# Shaping a nanobody against ribosomal protein bS20

A tyrosine, the only one in the target sequence, stands on a helix beside a leucine and a proline. It marks one edge of our site, which extends across a second helix and into the tail that follows. The target is small ribosomal subunit protein bS20 from Acidobacteriota, and the binder is a nanobody of 120 residues. Every structure and every effect on binding described here is computed, not measured.

The target sequence: MANHKSAAKKAKQDIARRARNRAGKSRLRTELKKIRKLIQEGSSEAVTKLPAMYSLIDRSAKKGFIHQNAADRLKARLASHMPAAQ

The starting nanobody: QVKLQQSGGGLVQPGGSLRLSCAASESNLNILKEGWYRQAPGNQRELVATIISSGFTNYADSVKGRFTISRDNAKNTVYLQMNNLEPGDTAVYYCNLYVQRSPNSADQYWGQGTQVTVSS

Here is the predicted structure of the unmutated complex.
Amino acid sequence: MANHKSAAKKAKQDIARRARNRAGKSRLRTELKKIRKLIQEGSSEAVTKLPAMYSLIDRSAKKGFIHQNAADRLKARLASHMPAAQ
Amino acid sequence: QVKLQQSGGGLVQPGGSLRLSCAASESNLNILKEGWYRQAPGNQRELVATIISSGFTNYADSVKGRFTISRDNAKNTVYLQMNNLEPGDTAVYYCNLYVQRSPNSADQYWGQGTQVTVSS
Repeated sequence: MANHKSAAKKAKQDIARRARNRAGKSRLRTELKKIRKLIQEGSSEAVTKLPAMYSLIDRSAKKGFIHQNAADRLKARLASHMPAAQ
Repeated sequence: QVKLQQSGGGLVQPGGSLRLSCAASESNLNILKEGWYRQAPGNQRELVATIISSGFTNYADSVKGRFTISRDNAKNTVYLQMNNLEPGDTAVYYCNLYVQRSPNSADQYWGQGTQVTVSS
């Protein structure tokens, strides 16, 4: 029946979507841990990595791995913790 | 070379209000963050408020509910509205700007500082 084929297609699509979301969240957590460690160490490398981190966070929100509000909160929090350069 | 020109500030009585402004000399900057910091004599410079390009903000606990950071994109200007001022708010206030230069590079800029004095 057409409904069974449509349901099977949706179930397969749902499985793939959940896997992509899980992988995307895992990658984001890994990169966040790295930059947070640099910030904790006071490393100037944190400053140079901020643009790339913003890009990853924005792409993660665009792809639906995280909510836009969470993306904004993450970016703002990272920015507020950056070392003040003289 | 981006220059930040601060204005506002001055002497005010407790409970009063002031509005600080910080205008950037260039437009079309890829801004990662703008912020206000303050430094009282003998103390370290401390964060007061930040705003990112989406408009999301963060505040130090000591100023929440009293201070508001905002941005006018057309004027390349960030503001700090300071209400219900207390003597403990007395400090030099600095604006700060983070600008992305390349995928792997960002620069920081600081304003010249604006004195705020809250005296009884």

Numbering runs sequentially along each chain and follows no antibody scheme. Every substitution is in the binder, and each mutant is built on, and compared with, the current lead, which at first is the starting nanobody.

## CDR3 and CDR2 across two helices

What happens with Y98R, near the base of CDR3? Predicted affinity is lower. The tyrosine lies against the target's V47, L50 and M82 and hydrogen bonds to the backbone of P83. With arginine, the model finds no reliable placement for the nanobody. A charged group is probably a poor match for such nonpolar neighbors, and we keep the tyrosine.

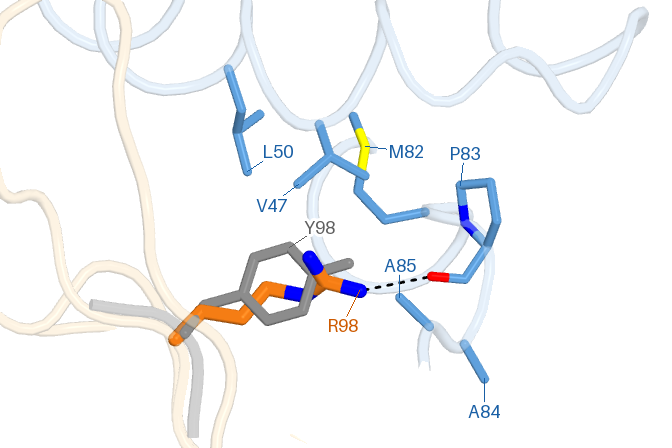
Y98R beside the target's V47, L50, M82 and P83 to A85, with the old side chain in gray, the new one in orange and target residues in blue. These views use one predicted model apiece and draw its polar contacts as dashes; only those that persist from model to model count as bonds in the text.

And if arginine goes farther along CDR3, as P103R? Predicted affinity is essentially unchanged. The proline only grazes the target's P51 and A52, and the arginine does the same. The position seems too peripheral for the new charge to find a partner, so the current lead stands.

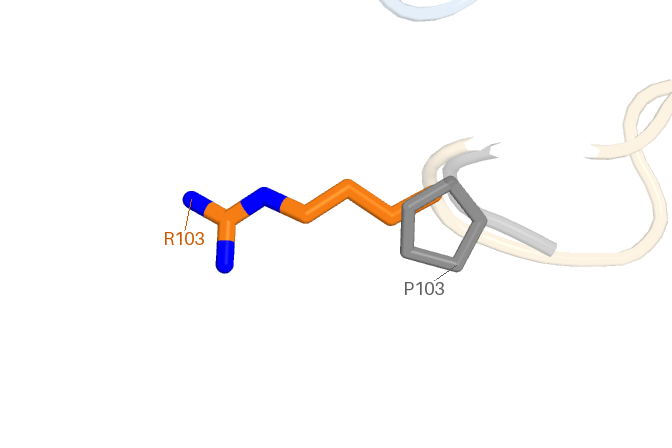
P103R, with no target residue near enough to be drawn.

How does the complex take Q100F, also in CDR3? This substitution is predicted to destabilize it. Glutamine rests on the target's P51, whereas the phenylalanine mutant has no dependable pose. Aromatic rings often stack well on proline, but here a broad, rigid ring may not fit where a flexible chain does. Glutamine stays.

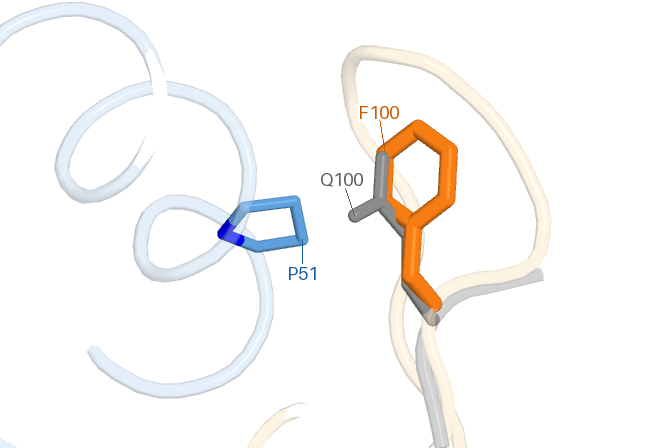
Q100F next to the target's P51.

Over in CDR2, what comes of F56Y? The mutant is expected to bind about as well as the current lead. Either ring covers D72, R73 and A76 on the target's second helix. The added hydroxyl picks up no new contact, and the substitution is not carried forward.

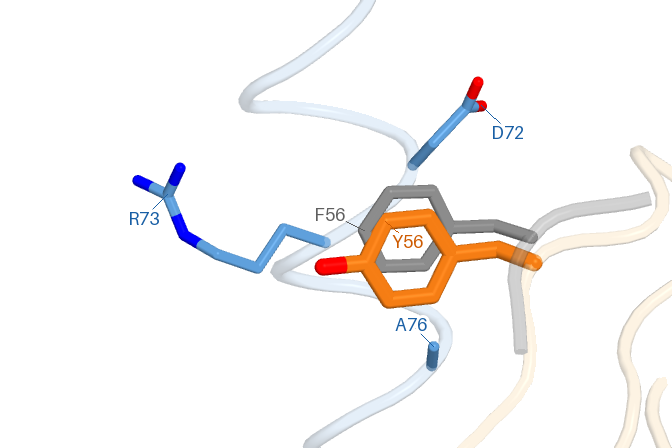
F56Y with the target's D72, R73 and A76.

## CDR1 and the surface between the helices

What should we expect of K33F, in CDR1? It is predicted to stabilize the complex greatly. Lysine touches only the target's A79, while phenylalanine reaches L50, A79 and M82, spanning both helices and the start of the tail. The likely explanation is that a nonpolar ring fills this hydrophobic patch without bringing a charge into it.

The surroundings adjust too. The binder's T50 now leans on A79 and trades its packing on S80 for a hydrogen bond to it. The binder's L32 loses its backbone hydrogen bond to the target's Y54, and Y98 comes away from L50. This mutant becomes the current lead.

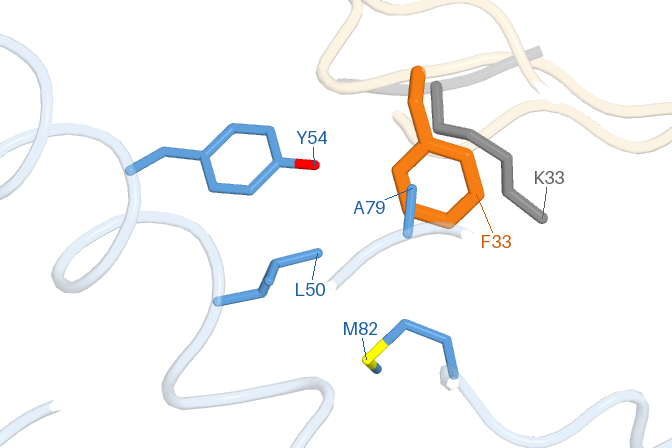
K33F among the target's L50, Y54, A79 and M82.

Next, how does L32W+S54N fare, with one substitution in CDR1 and one in CDR2? It is expected to be a far weaker binder. In the current lead, L32 nestles against the target's L50, P51 and Y54, and S54 hydrogen bonds to D72. The mutant cannot be placed with confidence. Tryptophan may be too large for the leucine's space, but asparagine could also contribute, and the pair does not let us separate them. Both are dropped.

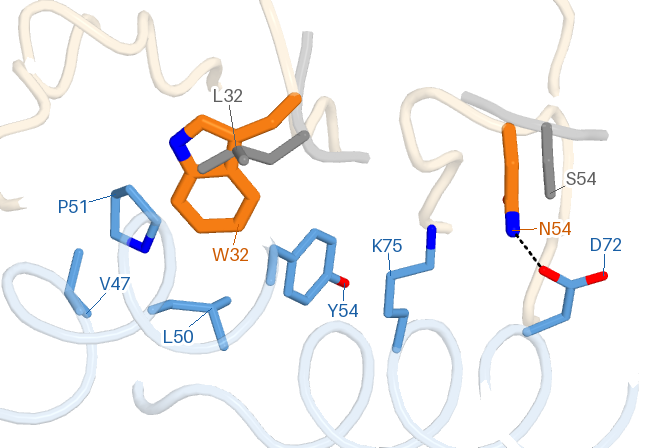
L32W+S54N with the target's V47, L50, P51, Y54, D72 and K75.

## The rim of the site

Back in the middle of CDR3, what does N104R do? The mutant is predicted to bind more weakly. Asparagine brushes the target's T48 and A52, and arginine brushes T48 alone. So small a difference hardly explains the result. We keep the asparagine.

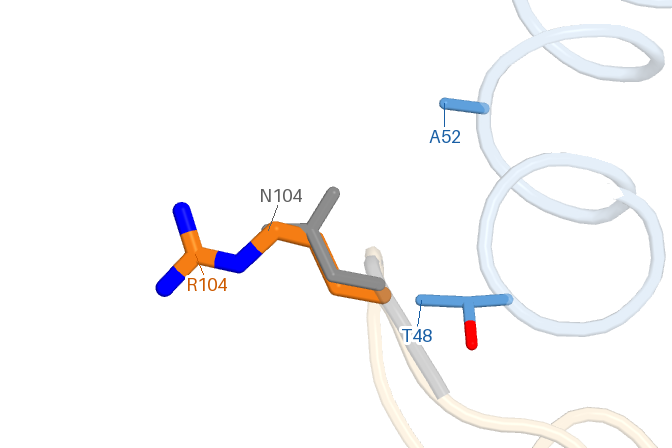
N104R near the target's T48 and A52.

What about arginine in CDR2, as S54R? Predicted affinity falls. The serine's hydrogen bond to the target's D72 gives way to a salt bridge, and the arginine lies along Q68 and D72. Elsewhere the binder's N58 gains packing on S80, while T50 loses its hydrogen bond to that residue. An exposed salt bridge may not repay the cost of ordering a long side chain and displacing water, so a new ion pair is no guarantee of improvement. Serine remains.

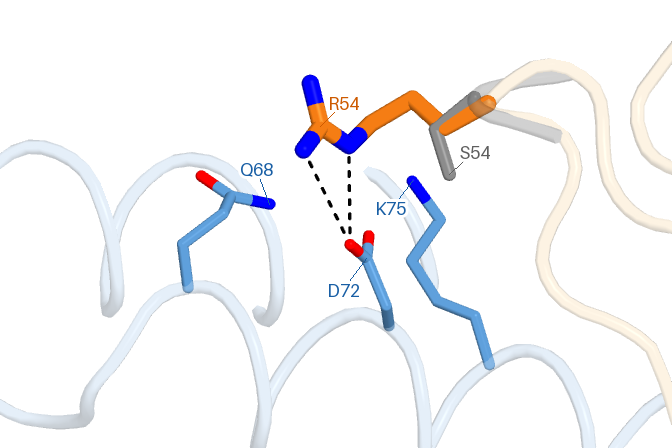
S54R with the target's Q68, D72 and K75.

Where does S102R, in CDR3, leave us? This mutant is expected to be a weaker binder than the current lead. Serine skims the target's P51, and arginine makes no lasting contact at all. The contacts say little about the cause, though a change in the loop's preferred shape is possible. The substitution is set aside.

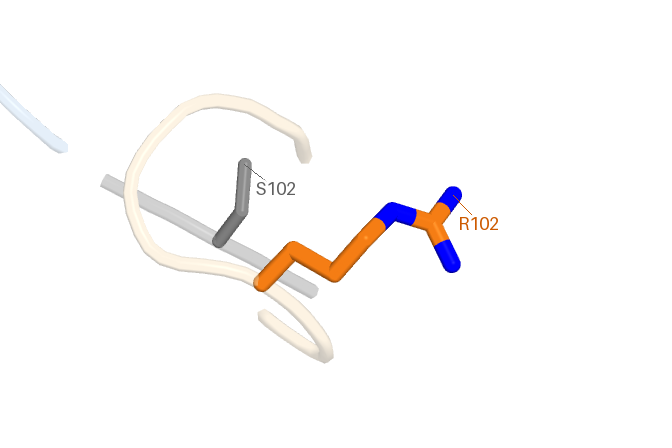
S102R, shown without target residues because none is close enough.

Suppose CDR3 takes two substitutions, S102P+A106Y: what then? Together they are predicted to destabilize the complex severely. Proline at 102 has no steady partner on the target. At 106, alanine sits on the target's P51, whereas tyrosine lies on V47 and T48 instead. The binder also loses the hydrogen bond from T50 to S80 and the packing of Y98 on M82. Either a stiffened backbone or a bulky ring could shift the loop, and neither substitution is kept.

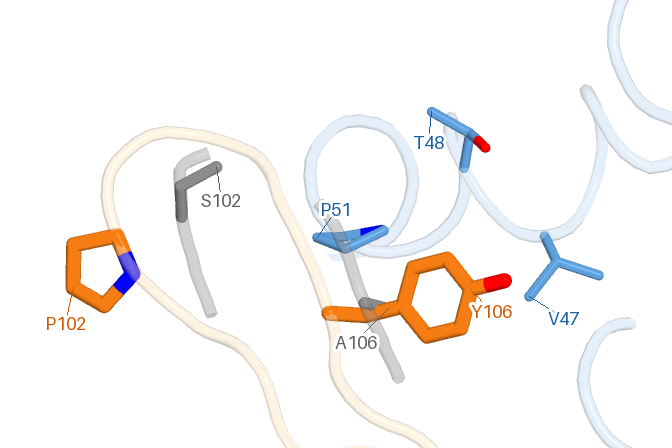
S102P+A106Y with the target's V47, T48 and P51.

## The base of CDR3 and the second helix

Returning to position 98, what is the effect of Y98V? The mutant is predicted to bind more tightly. Tyrosine at this stage contacts the target's V47 and M82, while valine only just reaches V47, and the binder's T50 regains its packing on S80. Lost contact cannot itself explain a gain. Perhaps, with F33 now occupying the neighboring patch, a smaller residue lets the surfaces settle together. Unlike the earlier arginine, valine also keeps the position nonpolar. The current lead now carries K33F+Y98V.

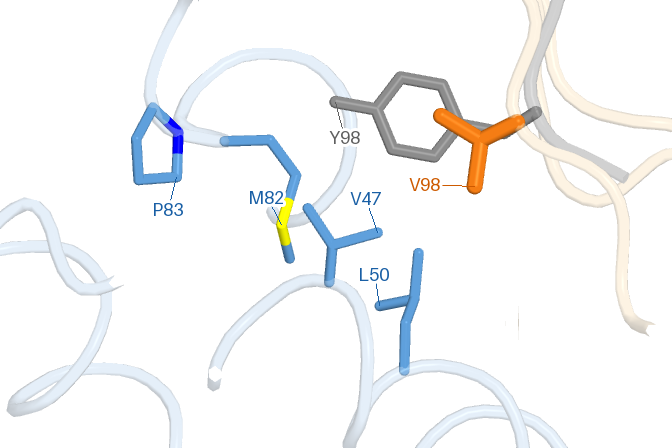
Y98V beside the target's V47, L50, M82 and P83.

On this background, what does F56Y+Q100M give? Predicted affinity stays about level. Tyrosine again covers the target's D72, R73 and A76, and methionine takes over the glutamine's contact with P51. Since F56Y was neutral before, methionine is probably tolerated too, which fits the idea that position 100 suits a flexible chain better than a ring. The current lead is unchanged.

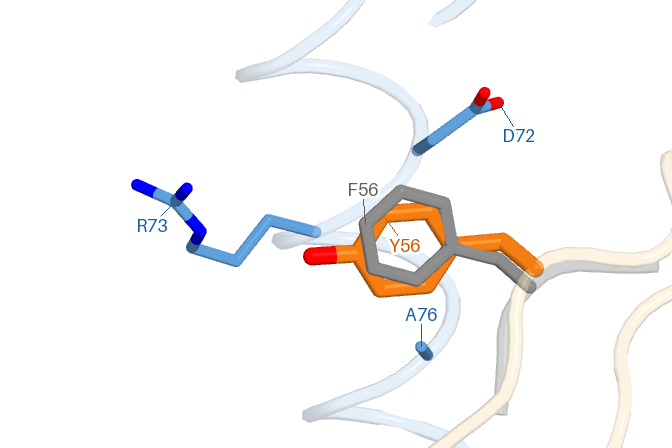
The F56Y substitution of this pair, with the target's D72, R73 and A76.

How does CDR2 respond to I52W? Predicted affinity is much lower. Isoleucine fits against the target's D72, K75 and A76, and with tryptophan no trustworthy pose emerges. The loop appears to lie close to the helix here, leaving too little room for a double ring. Isoleucine is retained.

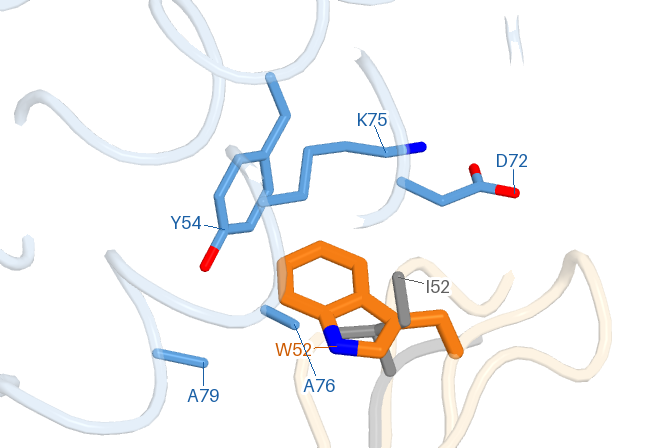
I52W with the target's Y54, D72, K75, A76 and A79.

## From the middle of the site to the tail

What follows from S105Q, in CDR3? The complex is predicted to be about as stable as before. Serine and glutamine both make only glancing contact with the target's T48 and P51. The longer polar chain apparently finds nothing more to hold, and we leave the serine in place.

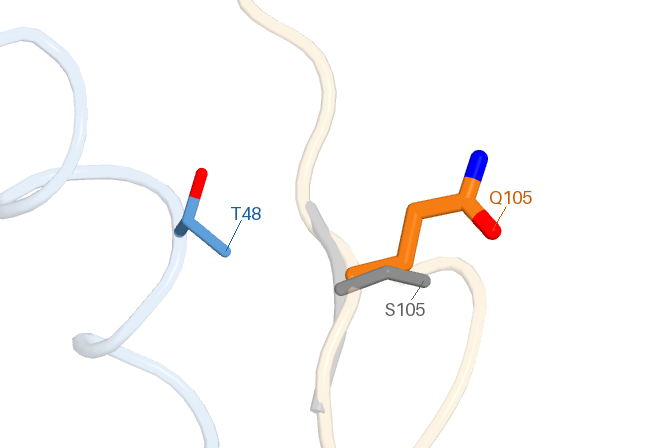
S105Q near the target's T48.

And F33M, back in CDR1? The mutant is predicted to bind far more weakly. Phenylalanine spans the target's L50, A79 and M82, but methionine touches only A79, just as the original lysine did. The binder's T50 also loses its packing on A79, and both T50 and N58 lose hydrogen bonds to S80. Removing the lysine's charge is therefore unlikely to be the whole story at this position: the breadth and rigidity of the ring seem to matter. F33 stays.

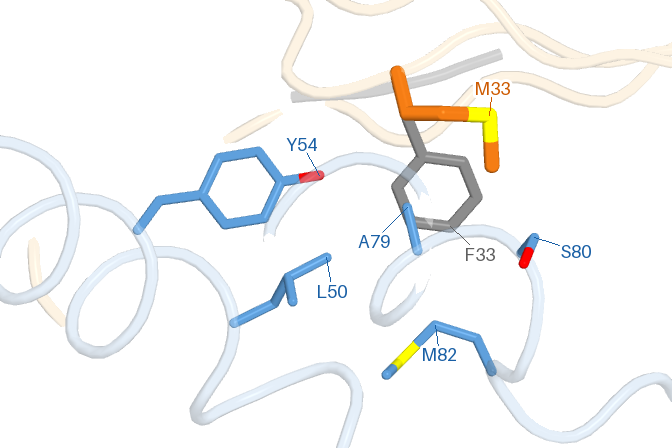
F33M among the target's L50, Y54, A79, S80 and M82.

What do we get from F56V+Q108R, in CDR2 and near the end of CDR3? This mutant is expected to be a stronger binder. Valine keeps contact with the target's D72 and A76 but lets go of R73. The glutamine at 108 hardly meets V47 and P83, whereas arginine lies against V47 and hydrogen bonds to the backbone of P83. That suits a residue with a nonpolar stem and a hydrogen-donating tip.

Meanwhile the binder's N58 gains packing on S80, the hydrogen bonds from T50 and N58 to S80 disappear, and so does the one from S54 to D72. The arginine's contacts are a tempting explanation, but neither substitution is tested alone, so the credit belongs to the pair. Both join the current lead.

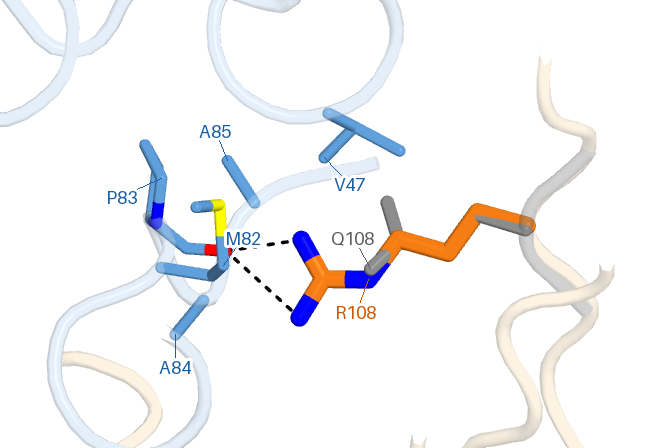
The Q108R substitution of this pair, with the target's V47 and M82 to A85.

What becomes of the complex with P103Y+A106N, both in CDR3? It is predicted to be strongly destabilized. Beforehand, P103 lightly touches the target's P51 and A52, and A106 sits on V47 and P51. Afterward the model cannot settle on a pose. Position 103 has accepted arginine, and both mutants that enlarge A106 do badly, which casts suspicion on 106 without isolating it. Neither substitution is adopted.

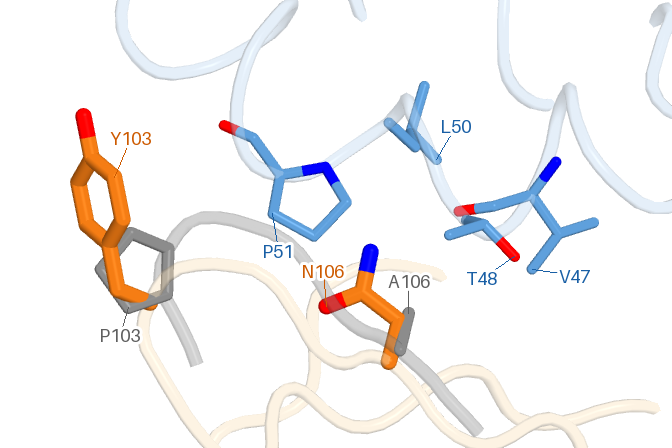
P103Y+A106N laid onto the earlier design's pose, with the target's V47, T48, L50 and P51.

## What this surface asks of a binder

The best design overall is K33F+F56V+Y98V+Q108R. It is predicted to bind far more tightly than the starting nanobody, and its interface is modelled with confidence.

Its sequence: QVKLQQSGGGLVQPGGSLRLSCAASESNLNILFEGWYRQAPGNQRELVATIISSGVTNYADSVKGRFTISRDNAKNTVYLQMNNLEPGDTAVYYCNLVVQRSPNSADRYWGQGTQVTVSS

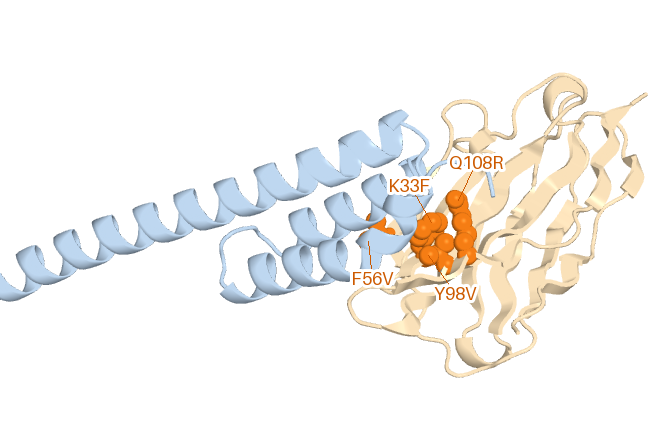
The whole final complex, with the target in pale blue, the binder in pale orange and side chains that differ from the start as orange spheres.

Above all, the predictions favor an aromatic ring at binder position 33, bridging the target's L50, A79 and M82, where lysine and methionine both fall short. Beside it, L32 covers L50, P51 and Y54. Along the second helix they favor compact aliphatic residues, I52 and V56, against D72 and A76, while the binder's L47, T50 and N58 gather around S80.

In CDR3, the favored arrangement has a small nonpolar residue at 98, a flexible chain at 100 over the target's P51, and alanine at 106. Arginine at 108, favored together with V56, reaches V47 and the backbone of P83. The framework residues Y37, R45 and W110 meet the target's tail at A84.

The predictions argue against tryptophan at 52, phenylalanine at 100 and arginine at 54, 98, 102 or 104. Less certainly, because the evidence comes from paired substitutions, they discourage extra bulk at 32 and 106. What they favor overall is closely fitted nonpolar packing, with a large side chain only where the target has room for it.